Target, an actinomycete protein tyrosine phosphatase: MTYRICVVCTGNICRSPMLEFLLREALDDAGLADRVEVDSAGISAEESGNPADPRTLAVLRRNAHADWGGSSHRARRIEKSWLADRDLVLAADSGHLRALRRLAGGEPDHVRLIRSFDPAAVAAGTLDVDDPWYGWTDNAFDQTYAELQAAIPGILAHVEAALAER

Starting binder, an 84-residue miniprotein: QSIDDVSDESILKLRKAYKDFIYALHELRENGNTDKKLKKKVSKKYSKLSSVFKKALSGLGMSVSSEEEFKKVLKKILKRRYKF

Predicted structure:
């Protein structure tokens, strides 16, 4: 039985596809690619059908990542059924978390903030990944990349523990 | 009137103009910030963005007085996208 992760942001062109591709790579590197699947979606349909933001792909390239789905990505809006069909749902910020809880009709344990898996972010109380789309400088996407990367070890540990219990 | 009164139609126009500008700016940066043709494209897209922004605000009797204020107000307007 495949463990399924969905990453969620607003438009599904910046934050959520970025982590989707980084996680897919990290899971492959960990030897988990045949046991864990990752996808991503947006709270909003406003970018549905559109490719990832070219700045998303650019930050991944300049950090020497291979193409883990970025060139074929098409944005899509999350559906309520996905909250039951995914073992882990990762929200980029508190607004997304609230929207997902509203969609779920509760506070399911498997719907979590991305940065809640980064111990340094938890200690600092800085759990939101800001939307880089509005940034006029290259720094916004570099900051998003660093924040997402820092959460990956904690996400992997969580997934490995869940797989060991199956 | 306030920037919260900008219409959904104006927000969509601003999003398109911003996207065109930002993608052109990104292309220029990917080519070392020196390409004359890309510099002109960025300038043209910025002028269009500025024009659409001014029209949206003038319909509310508003204007901005600096580029810093322009960026700040534009970001605030564009963040209203979850109502589409």
């Amino acid at each position: 039985m495949t463990y399924r992760i969905c990453v969620v942001c607003t438009g599904n062109i910046c934050r959520s596809p970025m982590l989707e591709f980084l996680l897919r790579e990290a899971l492959d590197d960990a030897g988990l690619a045949d046991r864990v699947e990752v996808d991503s979606a947006g709270i909003s349909a406003e970018e549905s059908g559109n490719p990832a933001d070219p700045r998303t792909l650019a930050v991944l390239r300049r950090n020497a990542h291979a193409d883990w789905g970025g060139s074929s990505h098409r944005a899509r809006r999350i559906e309520k059924s996905w909250l039951a069909d995914r073992d882990l749902v990762l929200a980029a910020d508190s607004g997304h978390l609230r929207a997902l809880r509203r969609l779920a009709g509760g506070e399911p344990d498997h719907v979590r903030l991305i940065r809640s898996f980064d111990p340094a972010a938890v200690a600092a109380g800085t759990l939101d990944v800001d939307d880089p789309w509005y940034g006029w400088t290259d720094n916004a996407f570099d900051q998003t990349y660093a924040e997402l990367q820092a959460a990956i070890p904690g996400i992997l540990a969580h997934v490995e523990a869940a797989l060991a219990e199956r | 009137q306030s920037i919260d009164d900008v219409s959904d139609e104006s927000i969509l126009k601003l999003r398109k103009a911003y996207k065109d500008f930002i993608y052109a700016l990104h292309e220029l940066r990917e080519n070392g910030n020196t390409d004359k043709k890309l510099k002109k494209k960025v300038s043209k897209k910025y002028s269009k963005l500025s024009s659409v922004f001014k029209k949206a605000l003038s319909g509310l009797g508003m204007s901005v007085s600096s580029e810093e204020e322009f960026k700040k107000v534009l970001k605030k307007i564009l963040k209203r996208r979850y109502k589409f």

The target's site includes a loop bearing Trp133, Tyr134 and Trp136, the acidic pair Glu46 and Glu47, and a patch formed by Asp53, Pro54 and Arg55. The binder meets it mainly with its first and third helices. Every structure and binding effect here is computed, and none is measured. Below, target residues are labelled as such; all others are the binder's. Each mutant is built on and compared with the incumbent, the best design so far.

Q: Do aspartate in place of Tyr18, isoleucine in place of Glu67 and leucine in place of Lys71 damage binding?

A: They do; predicted binding suffers badly. Asp18 hydrogen-bonds to target Trp133 and Tyr134, but positions 18 and 71 both lose target Trp136, and the binder shifts. A small, charged side chain probably covers these rings poorly.

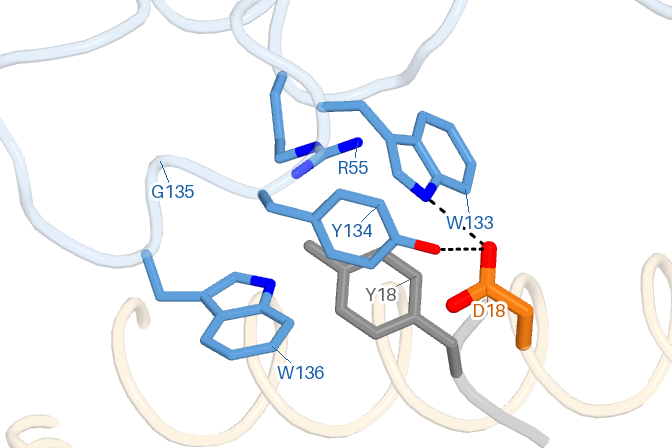
Aspartate in place of Tyr18 near target Trp133, Tyr134 and Trp136, with the old side chain gray, the new one orange and target residues blue. Dashes in these pictures mark polar contacts in a single prediction; a bond that most other predictions lack is treated as absent in the text.

Q: How does the mutant with tryptophan in place of Tyr18 and leucine in place of Phe84 stack up?

A: Ahead in predicted binding, so both substitutions are carried forward. Trp18 keeps tyrosine's packing against the target's aromatic loop and adds target Gly135, while position 84 makes no lasting contact before or after. The broader ring is the likelier contributor.

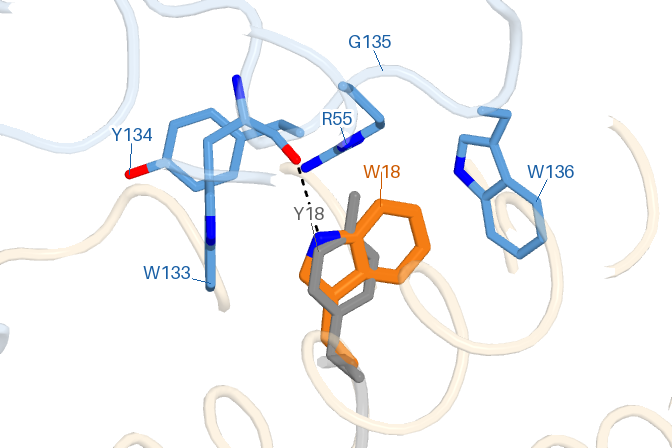
Tryptophan in place of Tyr18, beside target Trp133, Tyr134, Gly135 and Trp136.

Q: What do lysine in place of Arg15, phenylalanine in place of Tyr23 and histidine in place of Arg29 do to affinity?

A: They lower it in the model. Lys15 keeps the salt bridge to target Glu46, but hydrogen bonds from position 15 to target Tyr134 and from position 23 to target Asp53 disappear. The shorter His29 loses both the target Trp136 backbone and a salt bridge to target Asp138.

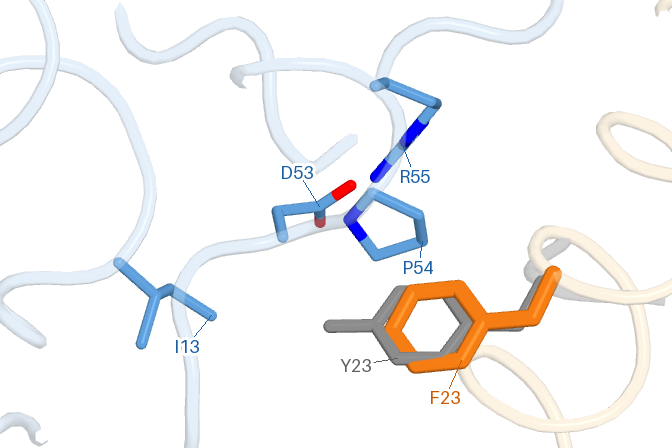
Phenylalanine in place of Tyr23, near target Asp53, Pro54 and Arg55.

Q: Do serine in place of Ala17 and tyrosine in place of Trp18 hurt binding?

A: They do; computed binding weakens. Position 17 stays off the target. Tyr18 gains a hydrogen bond to the target Tyr134 backbone but loses target Gly135, and Arg15 loses its bond to target Tyr134. This supports tryptophan at 18, although serine could also unsettle the helix.

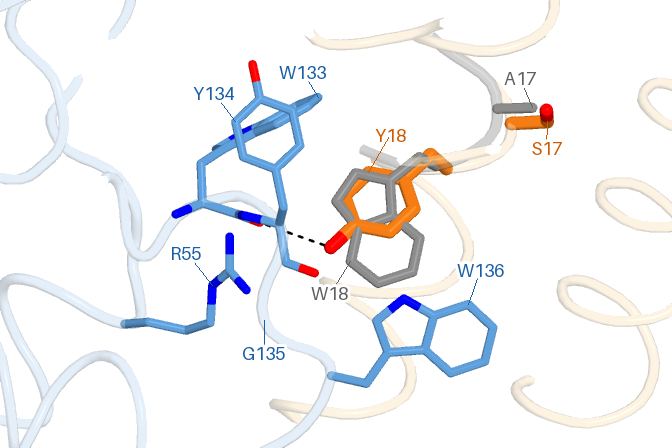
Tyrosine in place of Trp18 and serine in place of Ala17, with target Trp133 through Trp136.

Q: How does the mutant with valine in place of Leu60, leucine in place of Glu67 and methionine in place of Phe70 compare?

A: It is predicted to bind better and becomes the incumbent. Leu67 rests on target Trp136, where glutamate had no stable contact, and Leu25 joins it as position 70 withdraws. Val60 stays off the target, while Arg15 gains a salt bridge to target Glu47. Rearranged nonpolar packing may explain the gain, but no substitution is isolated.

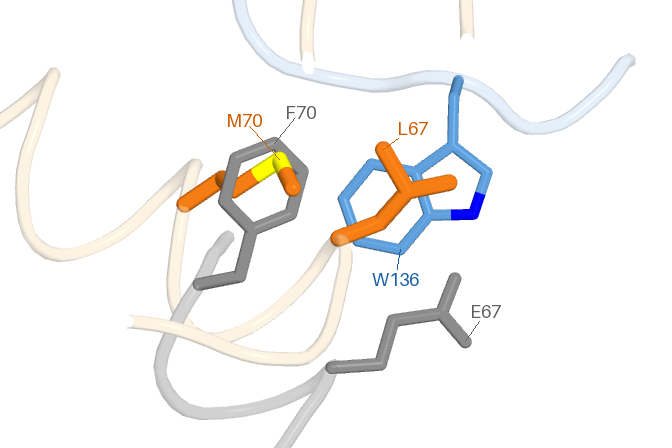
Leucine in place of Glu67 and methionine in place of Phe70 near target Trp136, with the old binder laid onto the new pose.

Q: What do valine in place of Leu74 and methionine in place of Arg81 do to affinity?

A: Predicted affinity drops sharply. The shorter Val74 no longer reaches target Trp133 and Tyr134. Met81 still touches target Glu46 but, being uncharged, cannot keep the salt bridge.

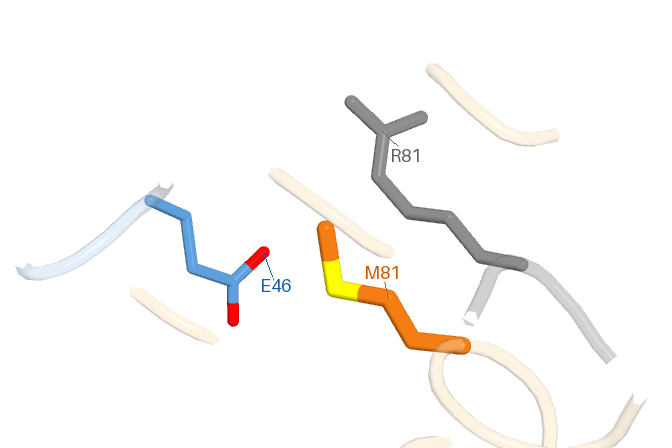
Methionine in place of Arg81, beside target Glu46.

Q: Do isoleucine in place of Leu74 and arginine in place of Lys75 damage binding?

A: Yes, severely, by prediction. Ile74 loses target Trp133 and Tyr134 despite matching leucine's size, suggesting that shape matters here. Arg75 stays against target Tyr134 but loses the salt bridge to target Asp130.

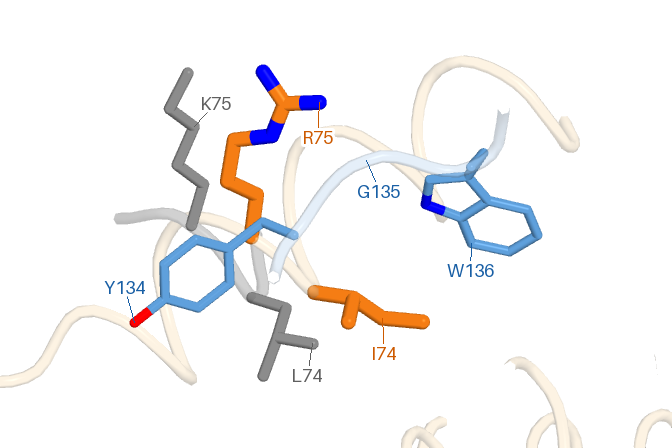
Arginine in place of Lys75 and isoleucine in place of Leu74 near target Tyr134 and Trp136, with the old binder laid onto the new pose.

Q: Where does the mutant with asparagine in place of Arg15 and glutamine in place of Ile22 stand?

A: Far behind the incumbent in modelled binding. Asn15, short and neutral, loses target Glu46 and Glu47. Gln22 hydrogen-bonds to target Arg55 but gives up isoleucine's packing on target Trp136, and the binder moves.

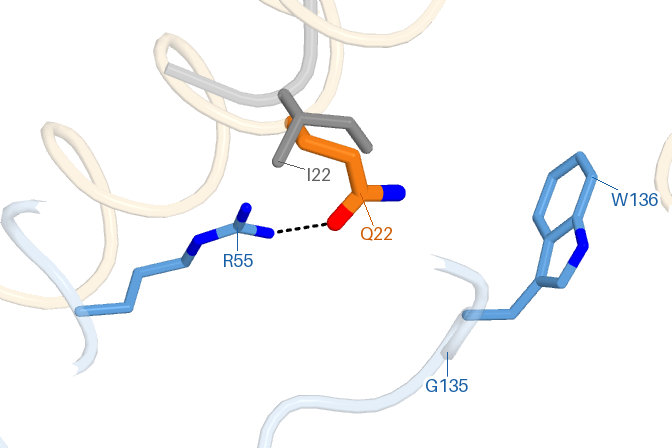
Glutamine in place of Ile22, near target Arg55, Gly135 and Trp136.

Q: What do tryptophan in place of Tyr23, glutamine in place of Glu30 and histidine in place of Lys71 do to affinity?

A: They reduce computed affinity. Trp23 and His71 preserve their predecessors' contacts, but neutral Gln30 loses the salt bridge to target Arg61, and Leu74 slips off target Trp133. Either loss could contribute.

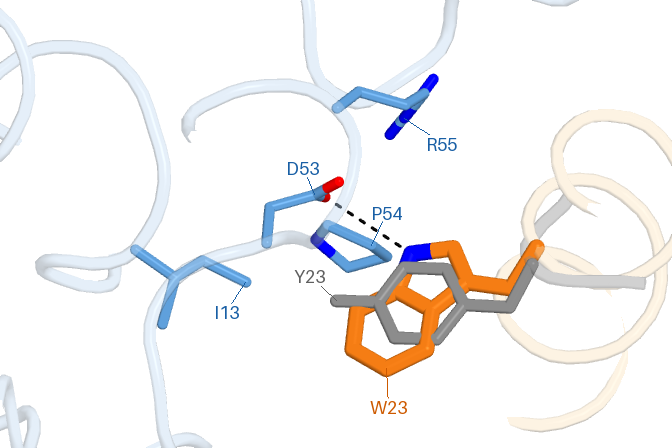
Tryptophan in place of Tyr23, near target Asp53, Pro54 and Arg55.

Q: Do asparagine in place of both Arg15 and Arg29, and leucine in place of Lys75, harm binding?

A: They do; predicted binding falls steeply. Salt bridges to target Glu47 and Asp130 vanish, and Asn29 only grazes target Trp136, whose backbone arginine had bonded. Removing these positive charges plausibly suits an acidic surface poorly.

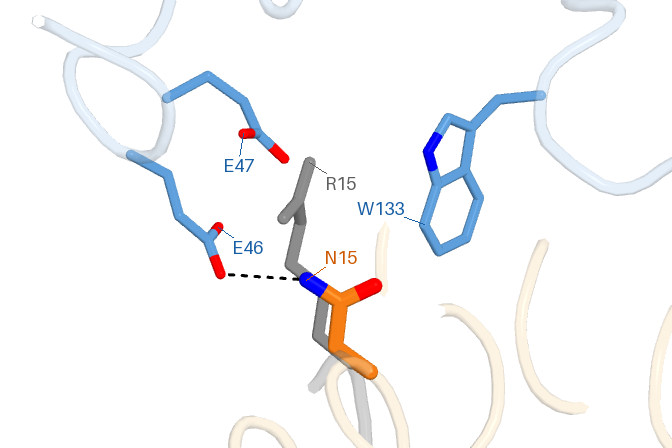
Asparagine in place of Arg15, near target Glu46, Glu47 and Trp133.

Q: How does the mutant with leucine in place of Arg15, glutamate in place of Lys19 and isoleucine in place of Arg29 fare?

A: It trails far behind in predicted binding. No reliable bound arrangement emerges, so its contacts cannot be read. Arg15 and Lys19 both paired with target Glu47, which glutamate would probably repel.

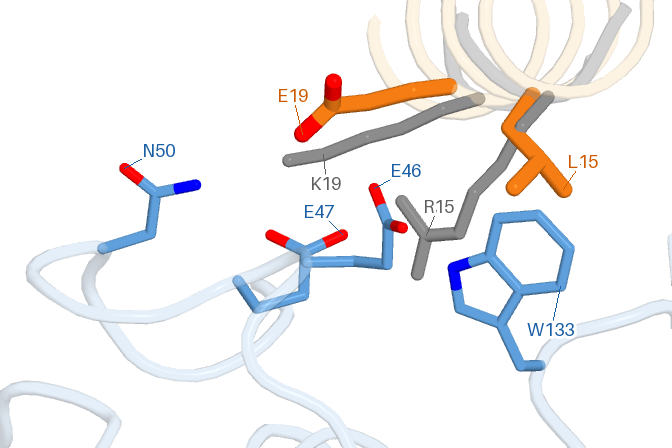
Leucine in place of Arg15 and glutamate in place of Lys19, laid onto the incumbent's pose near target Glu46, Glu47 and Trp133.

Q: What do threonine in place of Ile22, valine in place of Tyr23 and histidine in place of Leu78 do to affinity?

A: Modelled affinity declines. Thr22 only brushes target Arg55 and Trp136, and Val23 leaves target Asp53 and Pro54. His78 trades target Trp133 and Tyr134 for target Thr10 and Glu46, while Arg15 and Arg81 lose salt bridges. New polar contacts apparently fail to compensate.

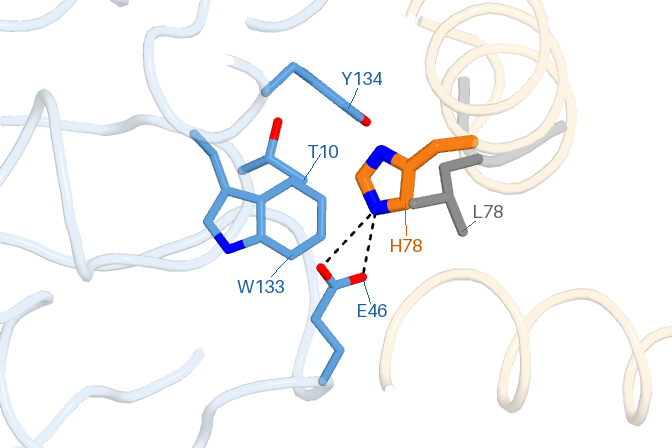
Histidine in place of Leu78, with target Thr10, Glu46, Trp133 and Tyr134.

Q: Do glutamate in place of Arg15, methionine in place of Leu67 and lysine in place of Leu84 damage binding?

A: They do, heavily, in the prediction. Glu15 puts negative charge beside target Glu46. Met67 keeps target Trp136, but Lys84 abandons target Thr10, Gly95, His96 and Arg98, which Leu84 contacts in the incumbent.

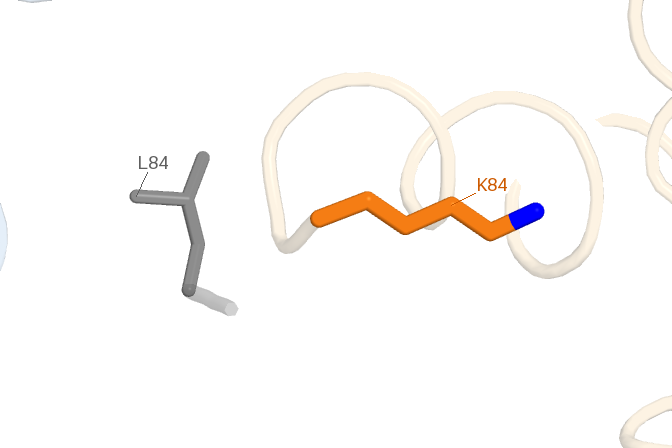
Lysine in place of Leu84, with the old binder laid onto the new pose and no target residue close enough to draw.

Q: How does the mutant with asparagine in place of Leu74 and histidine in place of Tyr82 stack up?

A: Far behind on computed binding. Polar Asn74 scarcely meets target Trp133 and Tyr134. The smaller His82 keeps target Thr10 but loses target Ser44 and Glu46.

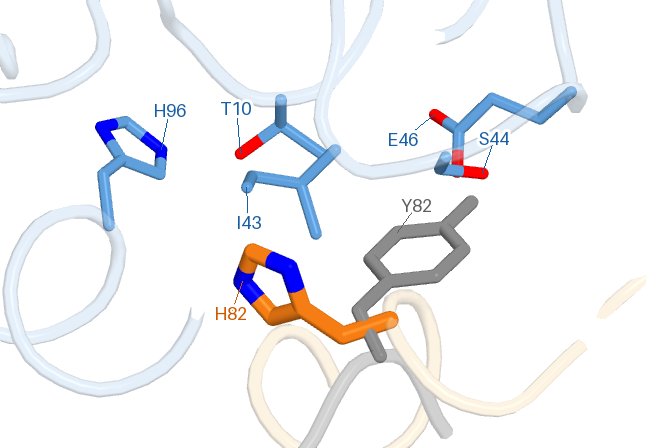
Histidine in place of Tyr82, near target Thr10, Ser44 and Glu46.

Q: What do glutamate in place of Arg15, phenylalanine in place of Trp18 and valine in place of Arg29 do to affinity?

A: They greatly lower predicted affinity. The model finds no dependable placement, leaving the cause uncertain. Reversing the charge facing target Glu46 and Glu47 is a plausible factor, and phenylalanine cannot be judged separately.

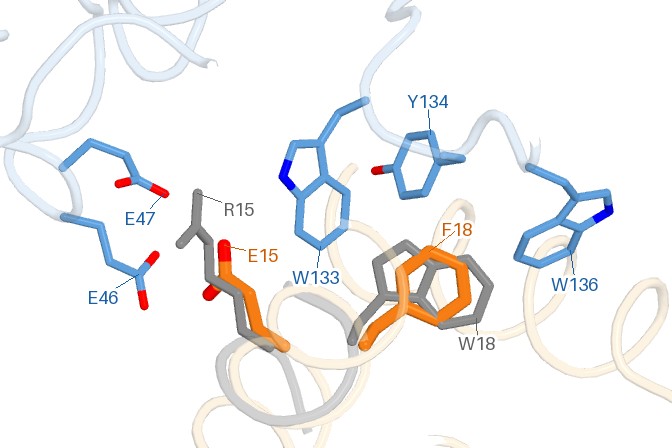
Glutamate in place of Arg15 and phenylalanine in place of Trp18, with target Glu46, Glu47, Trp133, Tyr134 and Trp136.

Q: Do glutamate in place of Leu67, proline in place of Glu68 and glutamine in place of Lys75 hurt binding?

A: Yes; modelled binding suffers greatly. Positions 67 and 68 leave target Trp136, and Gln75 swaps the salt bridge to target Asp130 for a hydrogen bond to the target Tyr134 backbone. The binder shifts, and proline may distort its third helix.

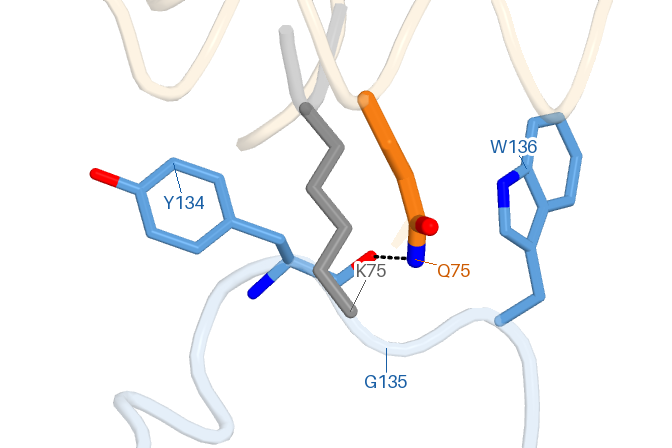
Glutamine in place of Lys75 near target Tyr134 and Trp136, with the old binder laid onto the new pose.

Q: How does the mutant with lysine in place of Arg15, leucine in place of Ile22 and phenylalanine in place of Tyr23 compare?

A: Roughly level in predicted binding, and the incumbent stays. Lys15 pairs with target Glu46 and Glu47, Leu22 preserves the packing and adds target Tyr134, and Phe23 still lies against target Asp53 and Pro54 without a hydrogen bond. Lys15 and Phe23 also appeared in the weaker His29 mutant, which points toward losing Arg29 as the cost there, though the backgrounds differ.

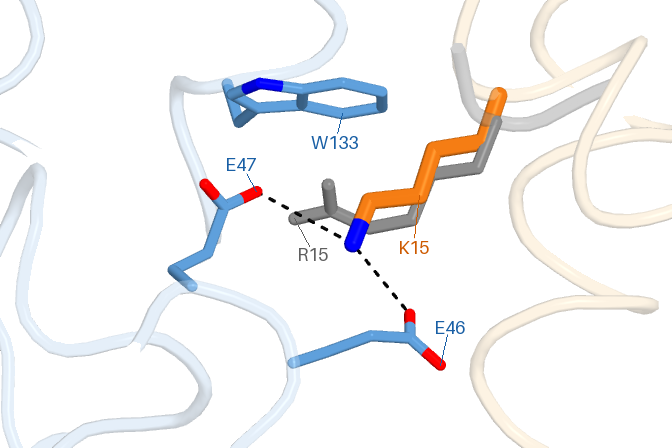
Lysine in place of Arg15, near target Glu46, Glu47 and Trp133.

The best design overall carries Trp18, Val60, Leu67, Met70 and Leu84. It has a confidently modelled interface and is predicted to bind far better than the start.

Final binder: QSIDDVSDESILKLRKAWKDFIYALHELRENGNTDKKLKKKVSKKYSKLSSVFKKALSGVGMSVSSLEEMKKVLKKILKRRYKL

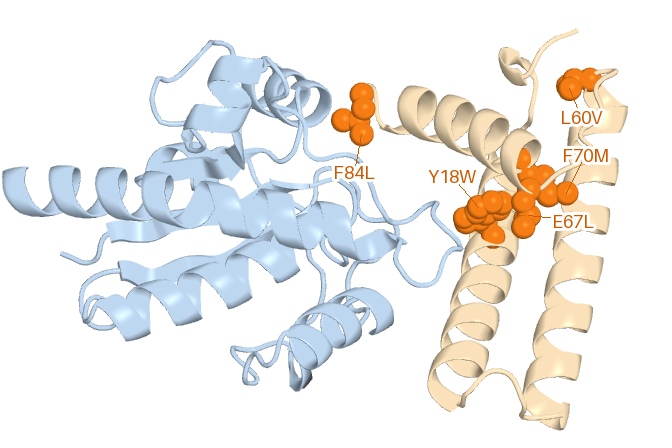
The final complex, with the target pale blue, the binder pale orange and side chains that differ from the start as orange spheres.

Because substitutions always came in groups, preferences at single positions are inferences. The predictions favor nonpolar cover for target Trp133, Tyr134 and Trp136: tryptophan at 18, isoleucine or leucine at 22, and leucine at 67, 74 and 78. They also favor tyrosine or phenylalanine at 23 against target Pro54, with Tyr82 and Leu84 near target Thr10.

Around that core, they favor complementary charge: arginine or lysine at 15, Lys19 and Arg81 facing target Glu46 and Glu47, Lys75 facing target Asp130, and Glu30 facing target Arg61. Arg29 supplies the reach to bond with the target Trp136 backbone. They disfavor neutral or acidic residues at 15, shorter side chains at 29, valine or isoleucine at 74, and small or polar replacements against the aromatic loop, even those that add a hydrogen bond.